# Substitutions in a minibinder against a polymerase beta nucleotidyltransferase domain

The target is a polymerase beta nucleotidyltransferase domain-containing protein from a Gemmatimonadota bacterium.

Target sequence: MILDKDREAITRTAKTYRIKRLVLFGSSADPVREGRDIDLGVEGLPANDFYRFYGDLLFCVSKPVDLVDLSQDSKFTRLIRQEGVPLYDAAQNAG

Starting binder: PSEELRELAKELLKYLRKMQASPPSAYKEIIHEFIRKNFALGIELAEKSAEEIKQVMEVVGIMQEIAHNPDPKERRELFAEAIRLARELLAQ

Predicted complex (target, then binder):
Amino acid sequence: MILDKDREAITRTAKTYRIKRLVLFGSSADPVREGRDIDLGVEGLPANDFYRFYGDLLFCVSKPVDLVDLSQDSKFTRLIRQEGVPLYDAAQNAG
Amino acid sequence: PSEELRELAKELLKYLRKMQASPPSAYKEIIHEFIRKNFALGIELAEKSAEEIKQVMEVVGIMQEIAHNPDPKERRELFAEAIRLARELLAQ
């Protein structure tokens, strides 16, 4: 799991980039245990914006961030899409 | 290829070799160091070429996959793939 303050900061940042979807994976997807870092998969982020978004996250959250681009097709990204815990979805915009 | 791409490819190889020489518990920290150290260069490349930054992102994605893969045989295969791709970026 991740802290509520980090969830709020990530959601706020994602809105400024018009990201389609964010999911938590790895230790961040654990419902009970707080992970040592924030493992995020991102969908719908143009490649030109990837490093700027990554940098903005690093400055607004309390832990190191692992950011994975889900537009890439691999066994790893397919697993993240299948098993990742939804954090943000532009269609729902719950945030 | 751009000068930024070649510089990033050299940095990718350096950090991949550092990961190979380290225990798996250090992998995430090594990747974070790469991102922080090369942040400005990555932004510069992204502004110049979406295609070239995608190639860098592919290698970084494999590094993240290595950090989340518990199987040492699969990690060795992923290292080989990442190093091959990074070397190809230098040779272009």

Every structure and binding outcome here comes from computation, not from experiment.

## I35V+F39Y+A46Q

Q: Is predicted binding increased, decreased or unchanged by I35V+F39Y+A46Q in the binder's second helix?

A: Greatly decreased. Val35 and Tyr39 keep their predecessors' contacts with the target's Tyr54, Tyr51 and Gly55. Gln46 adds hydrogen bonds to the target's backbone around Asn48, but the binder's Ile53 and Met57 leave target Ala47. Lost packing may outweigh the new bonds. The starting design remains the baseline.

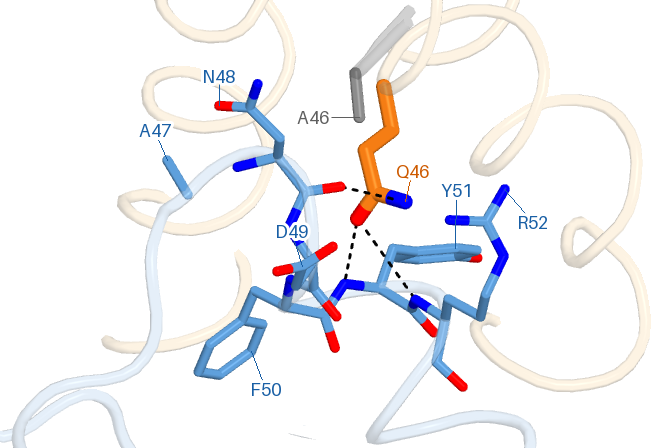
A46Q beside target Asn48, Asp49, Phe50, Tyr51 and Arg52, with the old side chain gray, the new one orange and target residues blue. The close-ups each come from a single predicted structure, whose polar contacts are dashed; the text goes by what most predictions agree on, which may be fewer bonds.

## A46I+K54M

Q: What is the predicted binding verdict on A46I+K54M?

A: Unfavorable: weaker binding. In the third helix, Met54 rests on target Ala47 as lysine did. Ile46 trades alanine's backbone hydrogen bond to target Asn48 for packing on Tyr51 and Arg52, and the binder's Glu47 loses its salt bridge to Arg52. A branched side chain may crowd this spot.

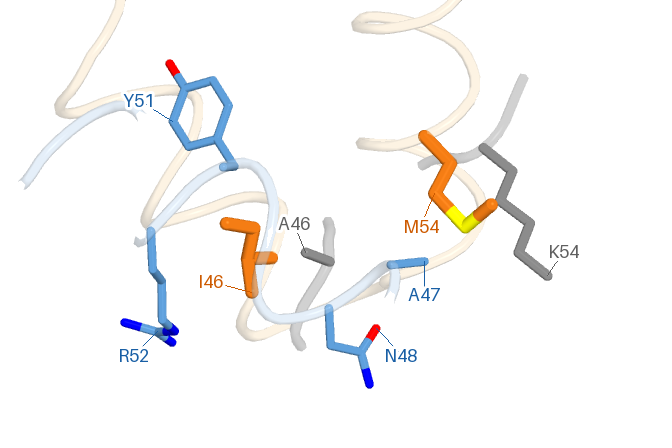
A46I and K54M near target Ala47, Asn48, Tyr51 and Arg52.

## K28Y+F39W

Q: Is K28Y+F39W predicted to hold the target as well as the baseline does?

A: No, far less well. Lys28, in the second helix, forms salt bridges with the target's Asp37, Asp39 and Asp66, whereas uncharged Tyr28 only leans on Asp37. Trp39 keeps phenylalanine's contacts and reaches target Arg52. The missing charge is a plausible cause, though tryptophan's bulk may contribute.

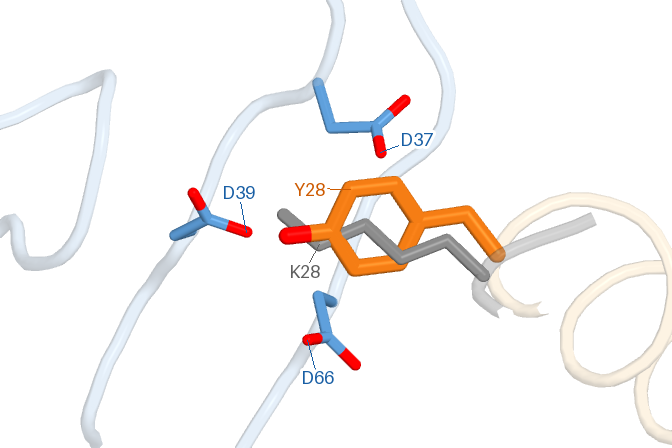
K28Y facing target Asp37, Asp39 and Asp66.

## H32K+A50H+Q64N

Q: How does H32K+A50H+Q64N affect predicted binding?

A: It decreases sharply. In the baseline, the binder's His32 and Gln64 both touch target Asp66, and Ala50 grazes target Ala47 and Asn48. The mutant cannot be placed reliably on the target, so no contacts explain the loss.

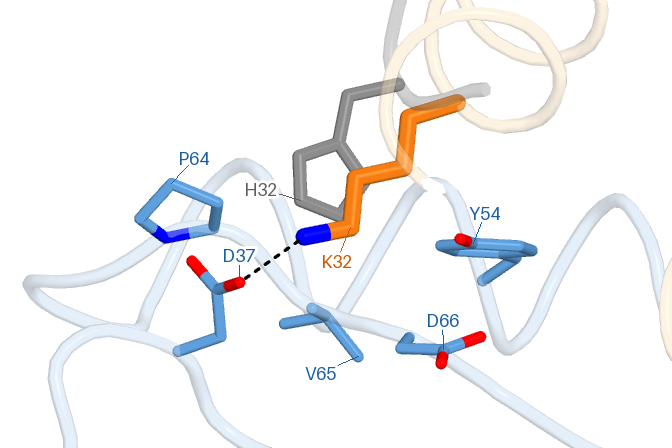
H32K with target Asp37, Tyr54, Pro64, Val65 and Asp66.

## I43Y+A50M+E65L

Q: What is the computed verdict on I43Y+A50M+E65L?

A: Strongly unfavorable: much weaker binding. The binder's Ile43 originally lies against target Tyr51 and Arg52, and Glu65 against target Phe76. Again the binding geometry is uncertain. This mutant and the previous one both enlarge Ala50, but neither tests that substitution alone.

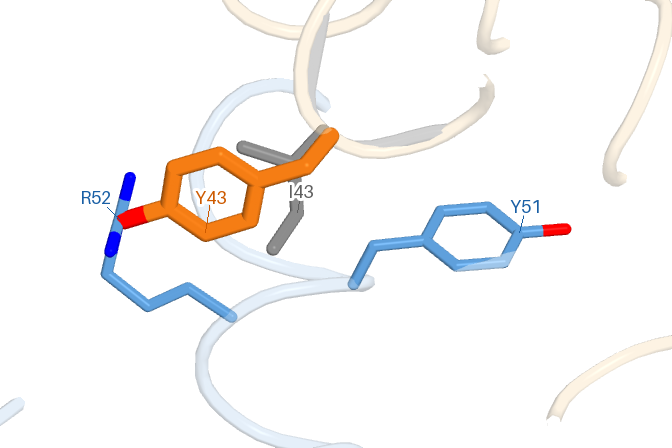
I43Y laid onto the earlier design's pose, beside target Tyr51 and Arg52.

## H32L

Q: Is the H32L mutant expected to grip the target as well as before?

A: Yes, about as well. Leucine gives up histidine's hydrogen bond to target Asp66, keeps the contact with Pro64 and reaches Leu58. The binder's Gln64 and His68 now hydrogen-bond to Asp66, which may compensate. The baseline keeps His32.

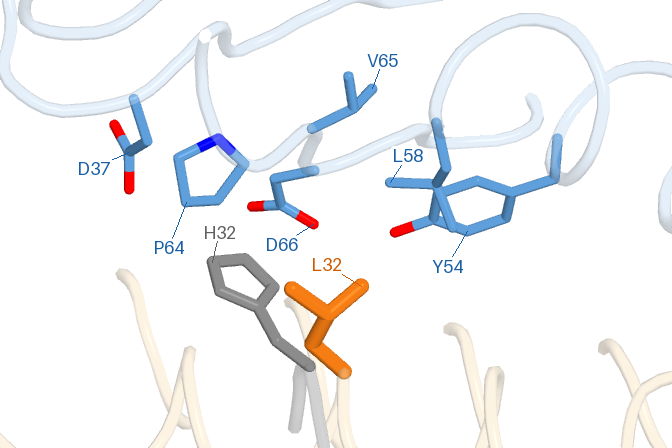
H32L near target Tyr54, Leu58, Pro64 and Asp66.

## I53Y+E58N

Q: Does I53Y+E58N, in the third helix, raise predicted binding, lower it or leave it unchanged?

A: It lowers it greatly. Tyr53 keeps isoleucine's contacts with target Ala47 and Tyr51 and adds Phe50, while Asn58, like glutamate, hardly reaches target Gln72. Elsewhere, the binder's Ala46 loses its bond to target Asn48, and Lys28 and His32 lose theirs to Asp66. The larger ring may unsettle the fit.

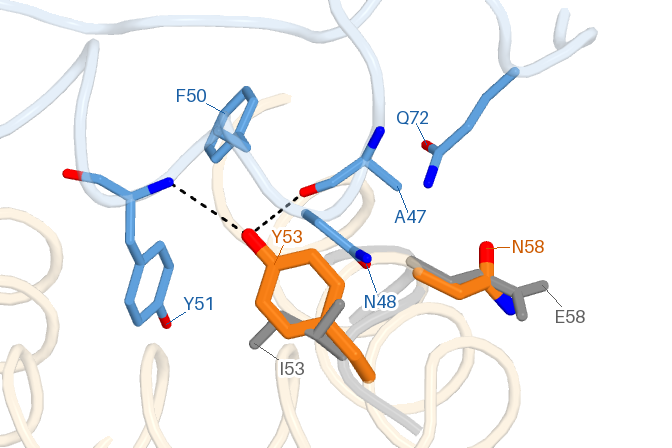
I53Y and E58N with target Ala47, Phe50, Tyr51 and Gln72.

## K28E+I43L+E47F

Q: What is the modelled binding verdict on K28E+I43L+E47F?

A: Unfavorable: weaker binding. Glu28 puts a negative charge beside the target aspartates that lysine paired with. Phe47 cannot replace glutamate's salt bridge to target Arg52, while Leu43 packs much as isoleucine did. Poorer charge matching at both sites probably matters.

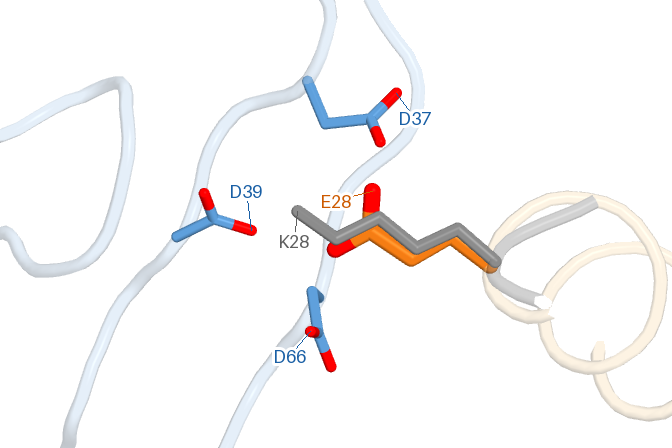
K28E beside target Asp37, Asp39 and Asp66.

## F39M+V60L

Q: Is F39M+V60L predicted to hold on as well as the baseline?

A: Yes, and even better. Met39 keeps phenylalanine's contacts with target Tyr51 and Gly55 and adds Tyr54, perhaps because a flexible chain fits between the rings. In the third helix, Val60 only skimmed target Tyr51, whereas Leu60 reaches Phe50. Either could be responsible, and both enter the new baseline.

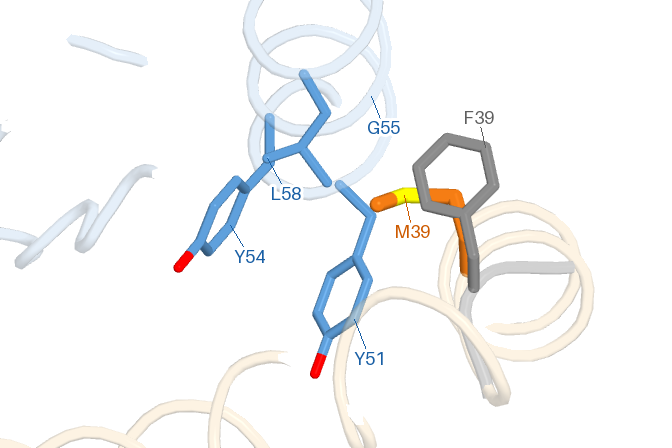
F39M among target Tyr51, Tyr54, Gly55 and Leu58.

## R36Q+E58D

Q: How would you classify the predicted effect of R36Q+E58D on binding?

A: Essentially unchanged. Before and after, binder positions 36 and 58 only brush target Leu58 and Gln72, respectively. Their place at the rim may explain the tolerance, even though the bonds around target Asp66 rearrange. Neither substitution is kept.

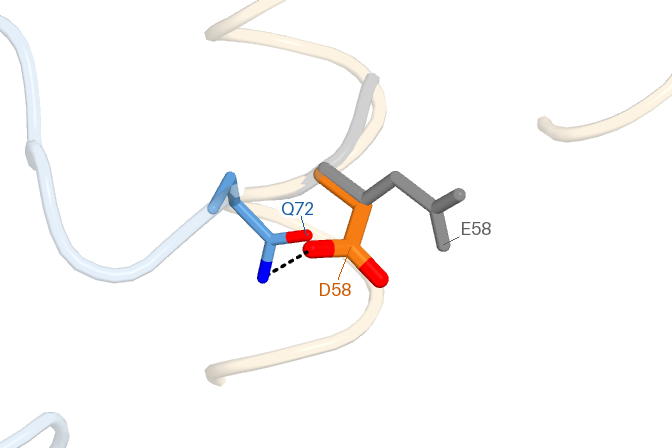
E58D near target Gln72.

## E65L

Q: What is the predicted verdict on E65L alone?

A: Strongly unfavorable: much weaker binding. Leucine sits against target Phe76 in the same way as glutamate, and no other contact changes. A nonpolar side chain might seem the natural partner for this ring, and the contacts do not explain the drop.

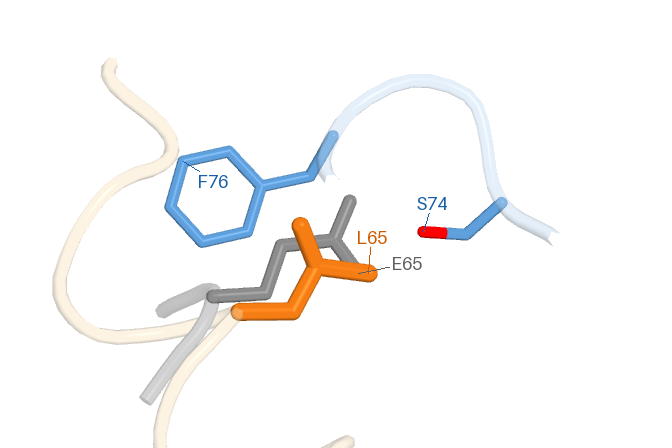
E65L beside target Ser74 and Phe76.

## G42Y+V56F

Q: Is G42Y+V56F expected to hold the target as firmly as the baseline?

A: No, much less firmly. Gly42 and Val56, on neighboring binder helices, scarcely touch target Tyr51, and both new rings press against it. The binder's Met39 loses target Tyr54, while Lys28 and His32 lose their bonds to Asp66. The added rings may overfill the space.

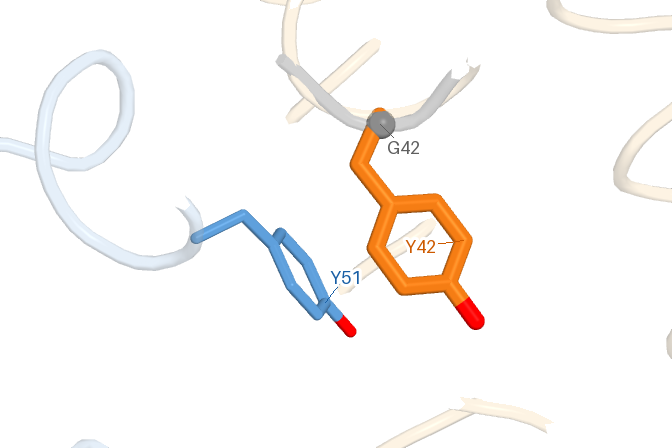
G42Y next to target Tyr51.

## H68F

Q: Is computed binding increased, decreased or unchanged by H68F?

A: Increased. His68, in the third helix, lies against the target's Phe25 and Phe76. Phenylalanine keeps that packing and extends it to target Asp39 and Asp66. A nonpolar ring probably fills this partly aromatic site better. This single substitution joins the baseline.

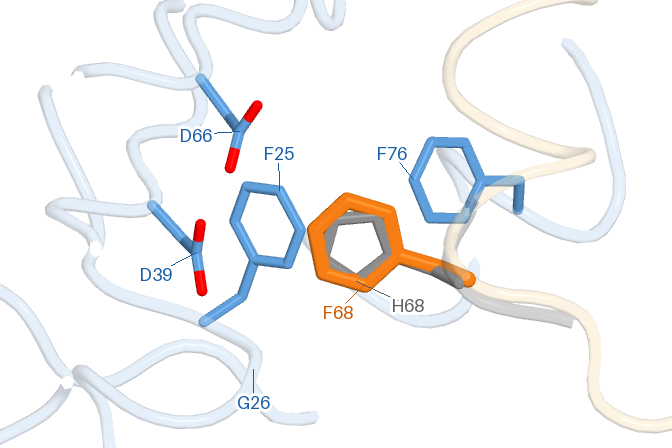
H68F with target Phe25, Asp39, Asp66 and Phe76.

## H32Y+A46T+I53Q

Q: What is the modelled verdict on H32Y+A46T+I53Q?

A: Strongly unfavorable: much weaker binding, in a different orientation. Tyr32 leaves target Pro64 and Asp66 for Gly55 and Phe59. Thr46 and Gln53 hydrogen-bond to target Tyr51, replacing the Asn48 bond and isoleucine's nonpolar packing. With the whole binder shifted, no single substitution can be blamed.

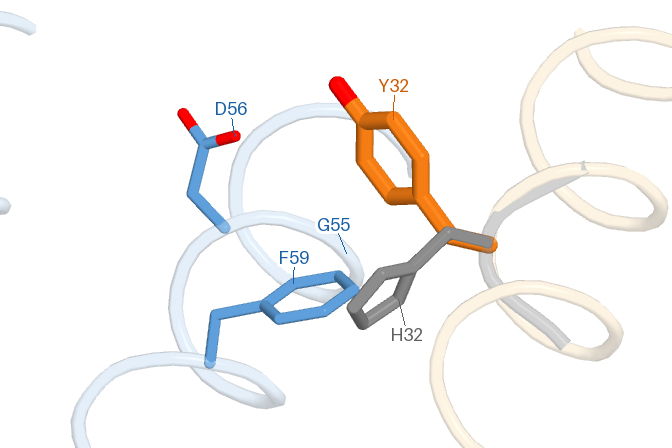
H32Y near target Gly55, Asp56 and Phe59, with the old binder laid onto the new pose.

## G42F+F68R

Q: Is G42F+F68R predicted to keep the baseline's hold on the target?

A: No, it holds on far less well. Arg68 retains much of phenylalanine's packing and forms salt bridges with target Asp39 and Asp66, but the binder's Lys28 loses those same partners. The positive side chains may compete. Phe42 also puts a ring against target Tyr51, so the cause remains uncertain.

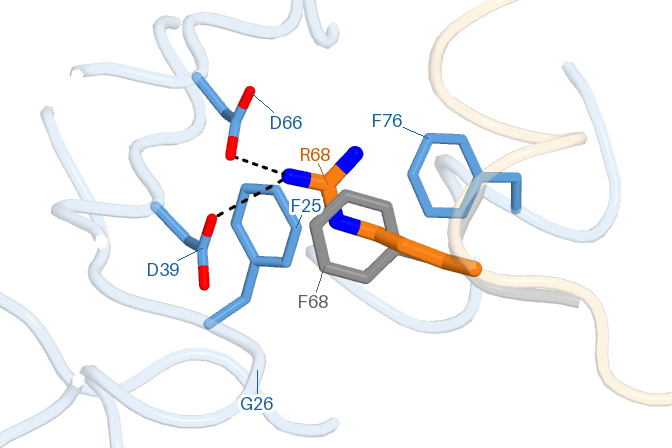
F68R with target Phe25, Asp39, Asp66 and Phe76.

## G42F+E47Y+G61F

Q: Which way, if any, does G42F+E47Y+G61F move predicted binding?

A: It decreases. Gly61, in the third helix, makes little contact, whereas Phe61 spreads across the target's Val68, Gln72, Ser74, Phe76 and Thr77. Phe42 again meets target Tyr51. However, Tyr47 forfeits the salt bridge to target Arg52, and the binder's Met57 loses a backbone hydrogen bond to Gln72. The extra packing apparently fails to offset these losses.

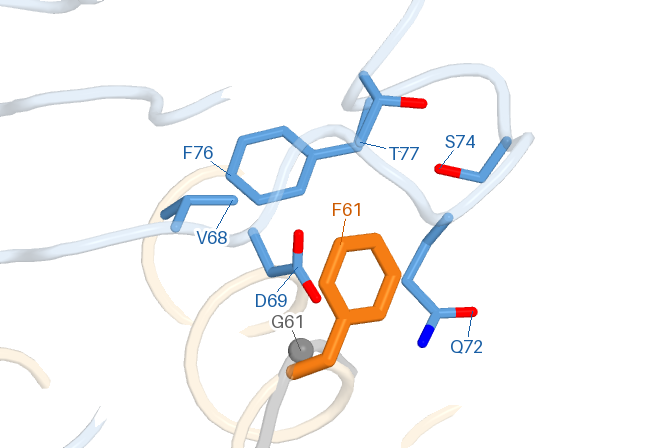
G61F among target Val68, Gln72, Ser74, Phe76 and Thr77.

## G42L+A46G+L60V

Q: What is the predicted binding verdict on G42L+A46G+L60V?

A: Favorable: stronger binding. Leu42 packs against target Tyr51, perhaps fitting more easily than the rings tried there. Gly46 sheds alanine's packing on target Asn48 but keeps the backbone hydrogen bond. Restoring Val60 gives up the contact with target Phe50, so that contact appears dispensable. All three substitutions are carried forward, with their separate contributions unknown.

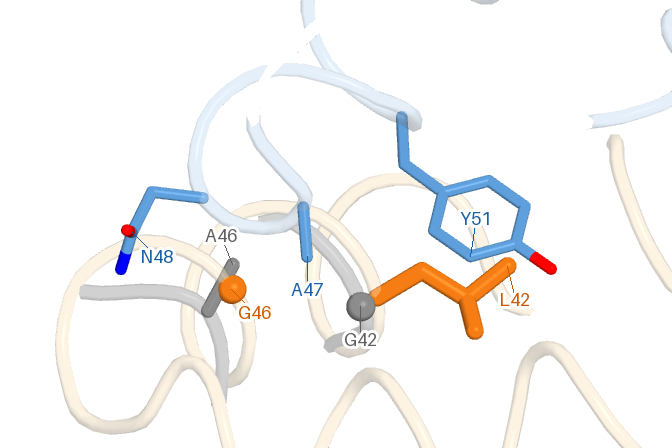
A46G and G42L beside target Ala47, Asn48 and Tyr51.

## What this target wants from a binder

The best design carries F39M+G42L+A46G+H68F. It is predicted to bind far better than the starting design, with a confidently modelled interface.

Final binder: PSEELRELAKELLKYLRKMQASPPSAYKEIIHEFIRKNMALLIELGEKSAEEIKQVMEVVGIMQEIAFNPDPKERRELFAEAIRLARELLAQ

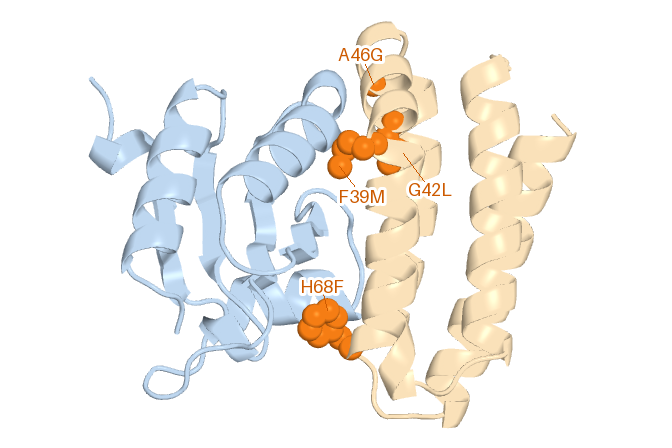
The whole final complex, with the target pale blue, the binder pale orange and side chains that differ from the start as orange spheres.

Around the target's Tyr51 and Tyr54, the predictions favor nonpolar side chains without rings: the binder's Ile35, Met39, Leu42, Ile43, Ile53 and Met57. Beside target Asn48, they favor glycine or alanine at binder position 46. Every mutant that introduces a ring at 39, 42, 43, 53 or 56, or enlarges 46 or 50, fares worse, although each also carries other substitutions.

Against the target's Phe25 and Phe76, the predictions favor phenylalanine at binder position 68 and glutamate over leucine at 65. These are the clearest preferences, since each is tested alone.

The predictions also favor matched charges, with the binder's Lys28 facing target Asp37, Asp39 and Asp66, and its Glu47 facing target Arg52. Binder position 32 accepts histidine or leucine, and 36 and 58 tolerate the modest changes tried. The substitutions to avoid are those that remove these charges or add contacts by displacing existing ones.